The target is a DUF2513 domain-containing protein from Dialister invisus: MKRDLDLLRNMLLKIEKLNSANTQITKESFSDLNSDIDLIYYHLQLLNDAGFIESSDISWKLSSNMLVKRLTFSGCEYLDLVRNQGIWENTKSKLIKIGGSASISIIKEVAESVVREGLKTFT

The starting antibody Fv, with heavy (HC) and light (LC) chains each numbered sequentially: VH: EVQLVESGGGVVQPGGSLRLSCAVSGFTVSSDDMHWVRQAPGKGLDWVSLIDYKRGDKYYADSVKGRFTISRDSSKNSLYLQMNSLRTEDTALYYCAKQKMRTKGGQLELDNIWGQGTMVTVSS VL: DIQMTQSPSSLSASVGDRVTITCRASQSIRTKLNWYQQKPGKAPKLLIYVALLRASGVPSRFSGSGSGTDFTLTISSLQPEDFATYYCQQLYSHPYTFGPGTKVDIK

Structure prediction before any mutation:
């Protein structure tokens, strides 16, 4: 399965929203973002591997699943960089120029650059 | 409405046999994992047997293996426990229970519903 | 077979108390653990599954935690209807053994 950067961002936004509602967040909680439940679980694994969420294994028989407990500090900081749609679209545009695929570290650097460019127009 | 109703309990001498039934409604007996669980008077819960929903694989507690047989009959929508070579330590209230992991309205849910039990007394 | 123990075997508590019940497995069962409530003369009722998730219709005052070998059921503010016996059950490997139970009585 291939990483979908929009899906990762939208899942982080949804985790932030659901966390305030005392909701038990599982792979089923993201069905409105994508109908492919296996793709959703893969992206939960990616968020966990990136250190953006704290999670627990709740797999049952042959069905892999996790409970998302919270966003981590790193998850919150990444989300703050990419939550603004204009910053995110500009970040994606710049990532296309380098092959459309990048590590989280590179995505953060590009998003920080986009923010710095925006701050110049403010001053 | 999901219901499970056990029957076939009674008083039997050691070495005797009984067949317990569990009539289910609101779901198909073959669609869910089906368990037998027993509870001796004043004691805790004791898992007895399982028939799984996928292939109908059967599992038993060591204390009943070789003596008890779990089965199901889709035409009667019923679960059964054939109990042979009964012992006094088999005296208990016998529950049937269904269990299935499912999604309902975008929420994960473990469906777990029990009958009210049928009493088996093994005494001389 | 995986042996399950529970602590305490019984306790007395008042309405409004925070109650914790522990369950220990003889080997790792990851999170393959259910918690049940049973009232006298009634069938058990599922409270918590996969150690962590509340079953449908279970009040939010009930919570489960733990993984591996050590598990806890917590009732944050005990209500009159919560006086019952509580059982854990491992679902990691057959046979699916139950703990011996914890009785919660009115003080």
């Amino acid at each position: 399965m291939k990483r979908d950067l929009d899906l990762l961002r939208n899942m982080l936004l949804k985790i932030e929203k659901l966390n305030s509602a005392n909701t038990q967040i599982t792979k089923e909680s993201f069905s409105d973002l994508n109908s492919d439940i296996d793709l959703i679980y893969y992206h939960l694994q990616l968020l966990n591997d990136a250190g953006f969420i704290e999670s627990s294994d709740i797999s049952w028989k042959l069905s892999s699943n996790m409970l998302v407990k919270r966003l981590t500090f790193s998850g919150c900081e990444y989300l703050d960089l990419v939550r603004n749609q204009g910053i995110w679209e500009n970040t994606k545009s710049k990532l296309i120029k380098i092959g459309g695929s990048a590590s989280i570290s590179i995505i953060k650097e590009v998003a920080e650059s986009v923010v710095r460019e925006g701050l110049k127009t403010f001053t | 409405e999901v219901q499970l109703v056990e029957s076939g309990g009674g008083v039997v001498q050691p070495g005797g046999s009984l067949r317990l039934s569990c009539a289910v409604s609101g779901f198909t007996v073959s669609s869910d994992d089906m368990h037998w669980v027993r509870q001796a008077p004043g004691k805790g819960l004791d898992w007895v047997s399982l028939i799984d929903y996928k292939r109908g694989d059967k599992y038993y507690a060591d204390s009943v293996k070789g003596r008890f047989t779990i089965s199901r009959d889709s035409s009667k929508n019923s679960l059964y426990l054939q109990m042979n070579s009964l012992r006094t330590e088999d005296t208990a209230l016998y529950y049937c229970a269904k269990q299935k992991m499912r999604t309902k309205g975008g929420q994960l849910e473990l469906d777990n519903i029990w009958g009210q039990g049928t009493m088996v007394t093994v005494s001389s | 077979d995986i042996q399950m123990t529970q602590s305490p075997s019984s306790l007395s508590a008042s309405v409004g108390d925070r109650v914790t019940i522990t369950c220990r497995a003889s080997q790792s069962i990851r999170t393959k653990l259910n918690w049940y409530q049973q009232k006298p003369g009634k069938a058990p009722k599922l409270l918590i599954y996969v150690a962590l998730l509340r079953a449908s219709g279970v009040p939010s005052r009930f919570s489960g935690s733990g993984s591996g070998t050590d598990f806890t059921l917590t009732i944050s503010s005990l209500q009159p209807e919560d006086f019952a016996t509580y059982y854990c059950q491992q679902l990691y490997s057959h046979p699916y053994t139950f703990g011996p139970g914890t009785k919660v009585d009115i003080k």

Every structure and binding outcome described here is computed, and none is measured.

What does HC p.Leu108Gln + LC p.Asn34Leu do to the starting design, our first baseline? HC Leu108 in CDR-H3 rests against target Glu28, and LC Asn34 in CDR-L1 grazes target Trp60. Predicted affinity decreases, and the complex cannot be modelled reliably. Losing the leucine's packing may matter, but either replacement could be responsible.

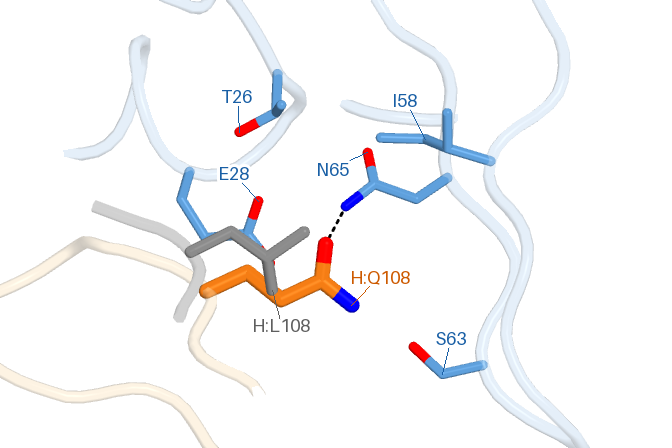
HC p.Leu108Gln near target Thr26, Glu28 and Ile58, with the old side chain gray, the new one orange and target residues blue. The close-ups each come from a single predicted structure, whose polar contacts are dashed; only those that persist from model to model count as bonds in the text.

How does HC p.Leu110Glu + LC p.Thr31Ile + LC p.Val50Gly fare? HC Leu110 and LC Val50, in CDR-L2, both contact target Trp60. The valine also meets target Ile58, while LC Thr31 hydrogen-bonds to the backbone of target Asp57. This step is predicted to impair binding severely, leaving no dependable pose. A new charge and a missing side chain probably deprive the tryptophan of nonpolar cover.

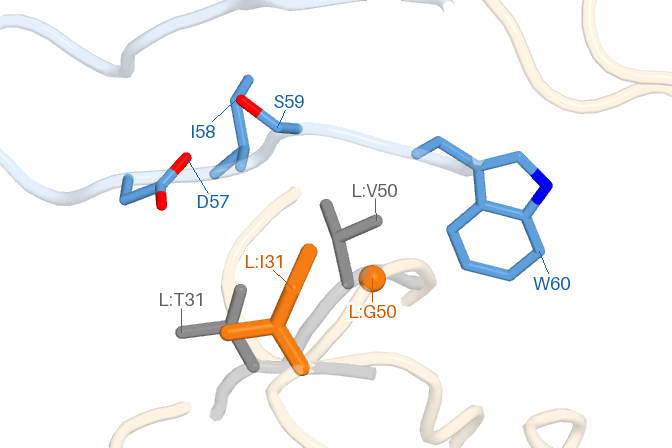
LC p.Thr31Ile + LC p.Val50Gly beside target Asp57, Ile58 and Trp60.

What about HC p.Lys104Gly + HC p.Gly106Gln, both in CDR-H3? The lysine has no lasting target contact, and the old glycine only brushes target Glu28 and Ser29. Predicted affinity increases, and both replacements enter the baseline. HC Gln106 hydrogen-bonds to target Lys14 and Asp32 and lies against Ser29, while HC Gly104 finds no steady partner. An amide both donates and accepts hydrogen bonds, which plausibly suits this mixed-charge patch, though removing the lysine may also contribute.

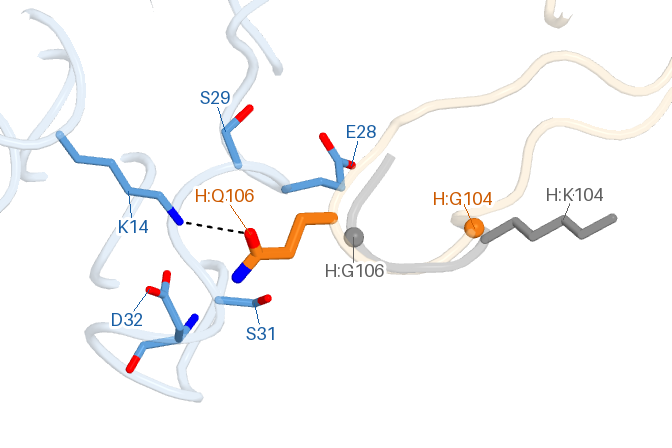
HC p.Lys104Gly + HC p.Gly106Gln with target Lys14, Ser29 and Asp32.

What follows from HC p.Gln106Glu + HC p.Leu108Gln + LC p.Arg30Asn? HC Gln106 holds the bonds just described, HC Leu108 meets target Glu28, and LC Arg30 in CDR-L1 forms a salt bridge with target Asp57. Predicted affinity decreases sharply, and the binding geometry becomes uncertain. Glutamate may be repelled by target Glu28 and Asp32, while the other replacements remove a nonpolar side chain and a favorable charge.

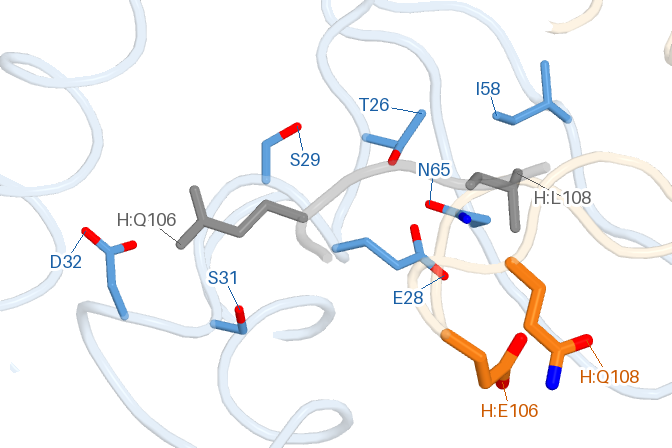
HC p.Gln106Glu + HC p.Leu108Gln laid onto the baseline pose, near target Glu28, Ser29 and Asp32.

And LC p.His94Tyr, in CDR-L3? The histidine makes no persistent contact with the target. Predicted affinity is essentially unchanged, so the baseline keeps histidine. Tyrosine finds no regular partner either, which probably explains the indifference.

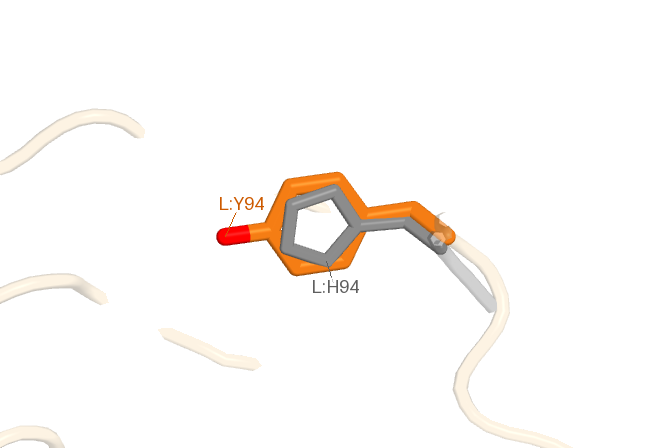
LC p.His94Tyr, with no target residue near enough to draw.

What happens when LC p.Lys32Asp reverses a charge in CDR-L1? The lysine hydrogen-bonds to the backbone of target Ser59. This replacement is predicted to improve binding and is carried forward. Aspartate bonds to the backbone of target Lys61 instead. LC Arg30 now reaches target Ser59 and Lys61, and LC Thr31 shifts its bonding from target Asp57 to Ser59. The gain comes despite losing the salt bridge from HC Asp33 to target Lys61 and the bond from HC Gln106 to target Asp32. A short acceptor probably seats this loop better than a long positive side chain near the target's lysine.

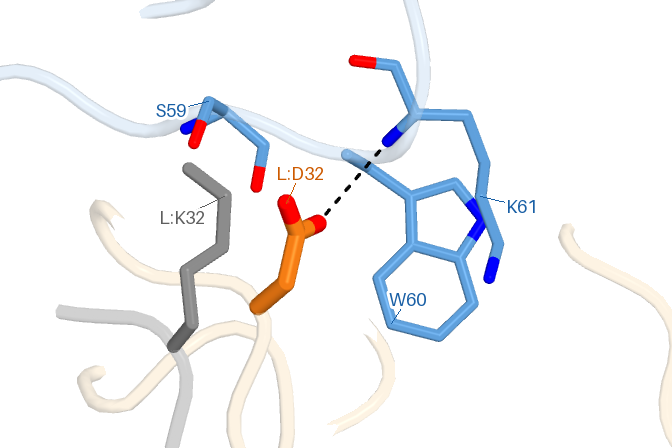
LC p.Lys32Asp beside target Ser59, Trp60 and Lys61.

Where does LC p.Asp32Gln + LC p.Leu52Trp + LC p.Leu53His lead? LC Asp32 holds that new backbone bond. Both CDR-L2 leucines touch target Leu67, and LC Leu53 also meets target Gln24 and Ile58. Predicted affinity decreases greatly, with no trustworthy arrangement of the partners. The rings may crowd the nonpolar patch, and glutamine may be too long to preserve the backbone bond.

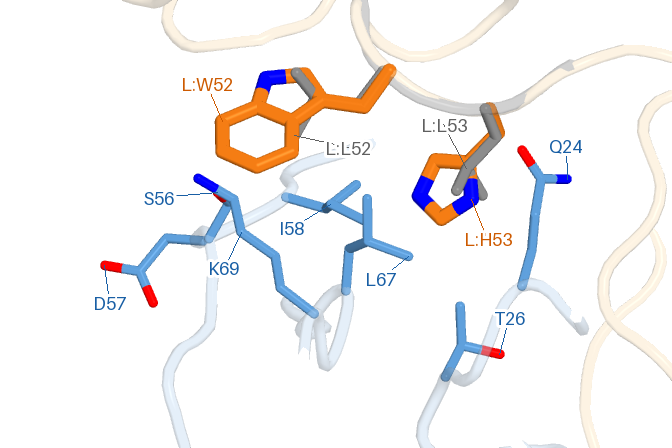
LC p.Leu52Trp + LC p.Leu53His superimposed on the baseline pose, near target Gln24, Ile58 and Leu67.

What would you expect of LC p.Thr31Ile + LC p.Val50Gly + LC p.Leu91Phe? LC Thr31 touches target Ile58 and hydrogen-bonds to Ser59, LC Val50 spans target Ile58 and Trp60, and LC Leu91 in CDR-L3 meets the same tryptophan. The combination is predicted to impair binding greatly. Isoleucine keeps the packing but loses the hydrogen bonds, and glycine scarcely reaches the tryptophan. Phenylalanine still contacts it and adds a backbone bond to target Lys61, apparently too little compensation.

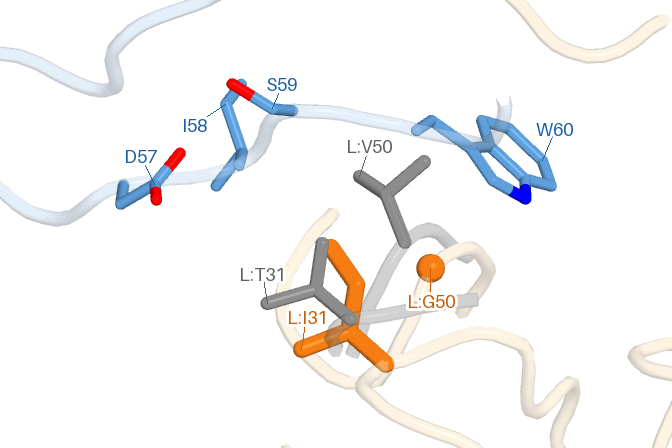
LC p.Thr31Ile + LC p.Val50Gly with target Ile58, Ser59 and Trp60.

How does the interface respond to LC p.Leu52Thr + LC p.Leu53Gln? Together these leucines cover target Gln24, Ile58 and Leu67. A large decrease in predicted affinity follows, and the antibody cannot be placed with confidence. Polar side chains are likely poor partners for the target's isoleucine and leucine, since burying them costs hydrogen bonds to water.

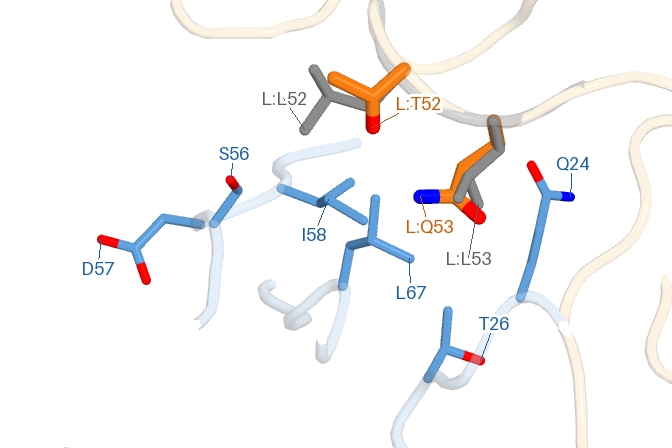
LC p.Leu52Thr + LC p.Leu53Gln overlaid on the baseline pose, beside target Gln24, Ile58 and Leu67.

What comes of HC p.Gln106Leu + LC p.Val50Ile + LC p.Leu52Arg? HC Gln106 bonds to target Lys14 and touches target Asp32, LC Val50 meets target Ile58 and Trp60, and LC Leu52 meets target Leu67. Predicted affinity decreases steeply, and no reliable complex emerges. Leucine cannot make the amide's bond, isoleucine adds bulk, and arginine brings charge to a nonpolar contact. Any of these could contribute.

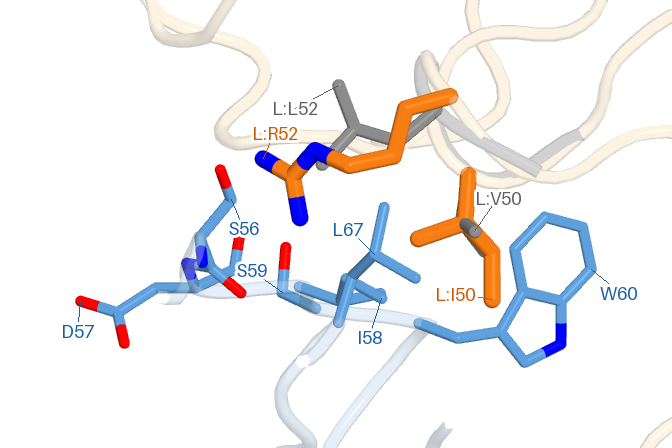
LC p.Val50Ile + LC p.Leu52Arg placed on the baseline pose, near target Ile58, Trp60 and Leu67.

Which way does LC p.Thr31Pro + LC p.Leu52Val + LC p.Leu91Trp go? The threonine engages target Ile58 and Ser59, and the leucines touch target Leu67 and Trp60, respectively. This step is predicted to impair binding. All three new residues keep those partners, and LC Trp91 adds target Lys61, but proline makes no hydrogen bonds to target Ser59. HC Gln99 and HC Leu110 also lose contact with target Trp60. These losses seem to outweigh the additions.

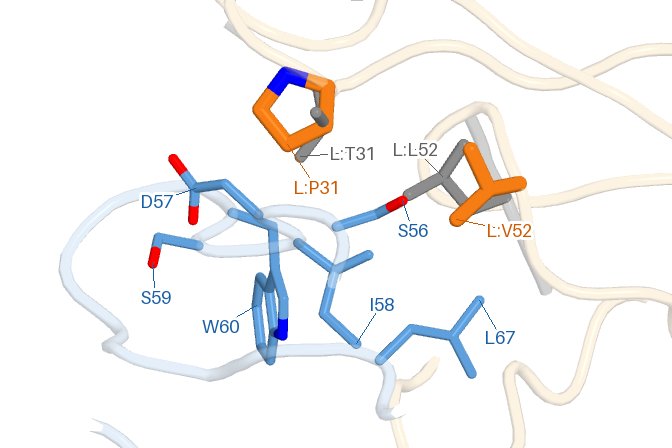
LC p.Thr31Pro + LC p.Leu52Val with target Ile58, Ser59 and Leu67.

What is the effect of HC p.Thr103Tyr + LC p.Arg30Glu + LC p.Thr31Tyr? HC Thr103 in CDR-H3 skims target Glu28, LC Arg30 engages target Ser59 and the Lys61 backbone, and LC Thr31 holds target Ile58 and Ser59. Predicted affinity decreases markedly. HC Tyr103 settles against target Glu28, but LC Glu30 hardly reaches target Ser59, and LC Tyr31 lies against target Asp57 instead. The lost CDR-L1 hydrogen bonds are a likely cause.

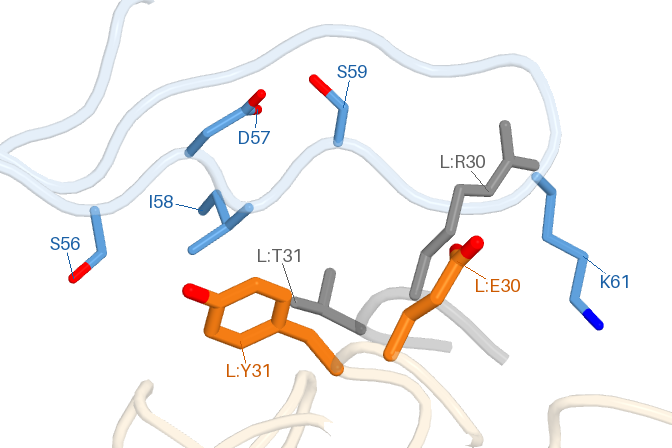
LC p.Arg30Glu + LC p.Thr31Tyr near target Asp57, Ser59 and Lys61.

How about LC p.Arg30Thr + LC p.Leu52Val + LC p.Leu91Gln? The arginine contacts target Ser59 and Lys61, and the leucines meet target Leu67 and Trp60, respectively. The set is predicted to improve binding, and all three join the baseline. LC Thr30 hydrogen-bonds to target Ser59, although LC Thr31 gives up some bonding there. LC Val52 retains target Leu67, and LC Gln91 lies against target Trp60 while bonding to Lys61. That tryptophan gains contact with LC Asp32 and loses HC Gln99. Adding polar bonds while largely preserving packing may explain the gain, but no single replacement can claim it.

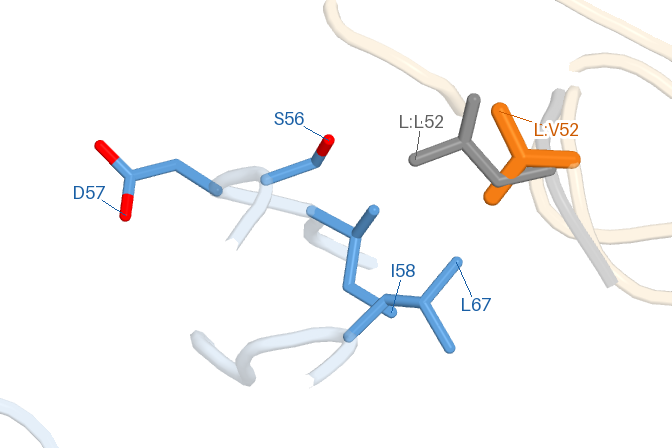
LC p.Leu52Val beside target Ile58 and Leu67.

What does HC p.Leu108Tyr + LC p.Asp32Asn bring? The leucine rests on target Glu28, while the aspartate touches target Trp60 and bonds to the Lys61 backbone. Predicted affinity decreases. Those contacts all survive, and tyrosine adds target Thr26 while asparagine adds a bond to target Ser59, so the contacts do not explain the result. Losing the negative charge near target Lys61 is one possibility.

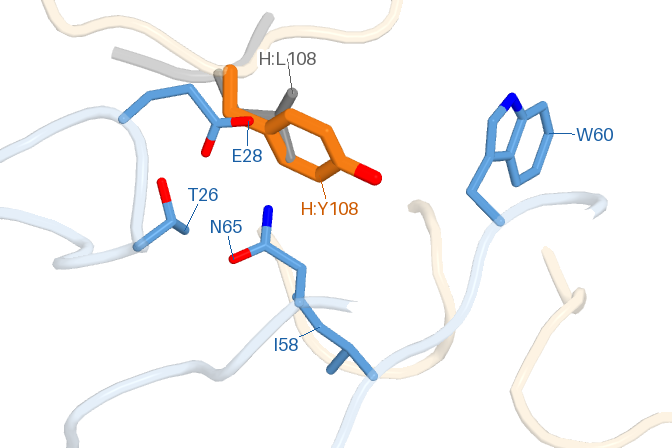
HC p.Leu108Tyr with target Thr26, Glu28 and Trp60.

And what of HC p.Asp33Tyr, in CDR-H1? The aspartate now only grazes target Lys61. The replacement is predicted to impair binding. Tyrosine makes no stable target contact, although LC Leu53 gains one with target Thr26. Even without a salt bridge, the aspartate may supply useful attraction to the lysine.

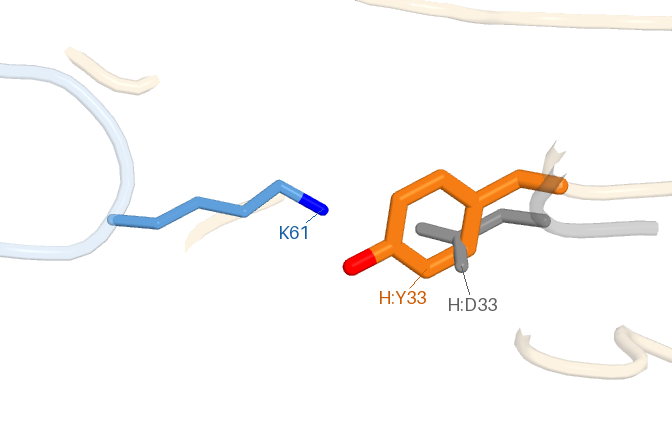
HC p.Asp33Tyr near target Lys61.

What does LC p.Asn34Leu do alone? The asparagine sits at the fringe of target Trp60. Predicted affinity stays about level, and the baseline stands. Leucine makes fuller contact with the tryptophan, but LC Gln91 loses its bond to target Lys61, so the effects may cancel. This points toward HC p.Leu108Gln as the trouble in the first step, though the baseline has since changed.

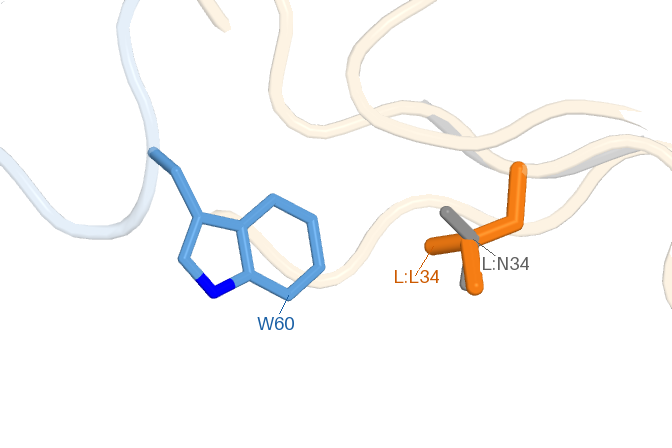
LC p.Asn34Leu beside target Trp60.

How does LC p.Thr31Ser + LC p.Val50Ser + LC p.Arg54Lys compare? LC Thr31 touches target Ile58 and bonds to the Ser59 backbone, LC Val50 covers target Ile58 and Trp60, and the backbone of LC Arg54 in CDR-L2 bonds to target Gln24. Predicted affinity decreases. Both hydrogen bonds persist, but LC Ser31 loses target Ile58 and LC Ser50 only skims the surface. Reduced nonpolar packing is the likely cost, despite some contacts gained elsewhere.

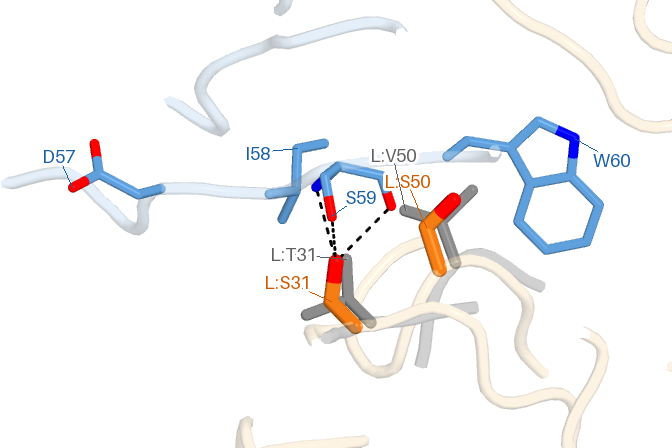
LC p.Thr31Ser + LC p.Val50Ser with target Ile58, Ser59 and Trp60.

The best design overall therefore carries HC p.Lys104Gly + HC p.Gly106Gln + LC p.Arg30Thr + LC p.Lys32Asp + LC p.Leu52Val + LC p.Leu91Gln. Its predicted affinity increases greatly over the start, and its interface is modelled with confidence.

Its sequence is: VH: EVQLVESGGGVVQPGGSLRLSCAVSGFTVSSDDMHWVRQAPGKGLDWVSLIDYKRGDKYYADSVKGRFTISRDSSKNSLYLQMNSLRTEDTALYYCAKQKMRTGGQQLELDNIWGQGTMVTVSS VL: DIQMTQSPSSLSASVGDRVTITCRASQSITTDLNWYQQKPGKAPKLLIYVAVLRASGVPSRFSGSGSGTDFTLTISSLQPEDFATYYCQQQYSHPYTFGPGTKVDIK

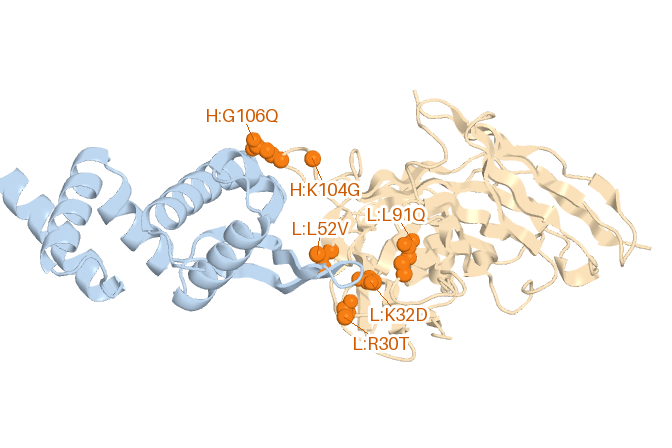
The whole final complex, with the target pale blue, the binder pale orange and side chains that differ from the start as orange spheres.

What, then, does this target want from a binder? The predictions favor nonpolar cover for target Trp60, Ile58 and Leu67, supplied by HC Met101, HC Leu110 and modest aliphatic side chains at LC 50, 52 and 53. Along target Ser59 to Lys61, they favor hydrogen-bonding partners: threonines at LC 30 and 31, aspartate at LC 32, glutamine at LC 91 and tyrosine at LC 96, with HC Asp33 nearby. Elsewhere, HC Gln106 offers an amide to target Lys14, HC Thr103 and HC Leu108 lie against target Glu28, and the LC 54 backbone bonds to target Gln24.

The predictions disfavor glycine or serine at LC 50, polar or bulky replacements at LC 52 and 53, and replacements at LC 31 that sacrifice either packing or hydrogen bonding. Most of these lessons come from combined replacements, so the most direct support is for aspartate over lysine at LC 32 and over tyrosine at HC 33. Extra contacts from a larger aromatic ring are not, by themselves, a reason to expect tighter binding.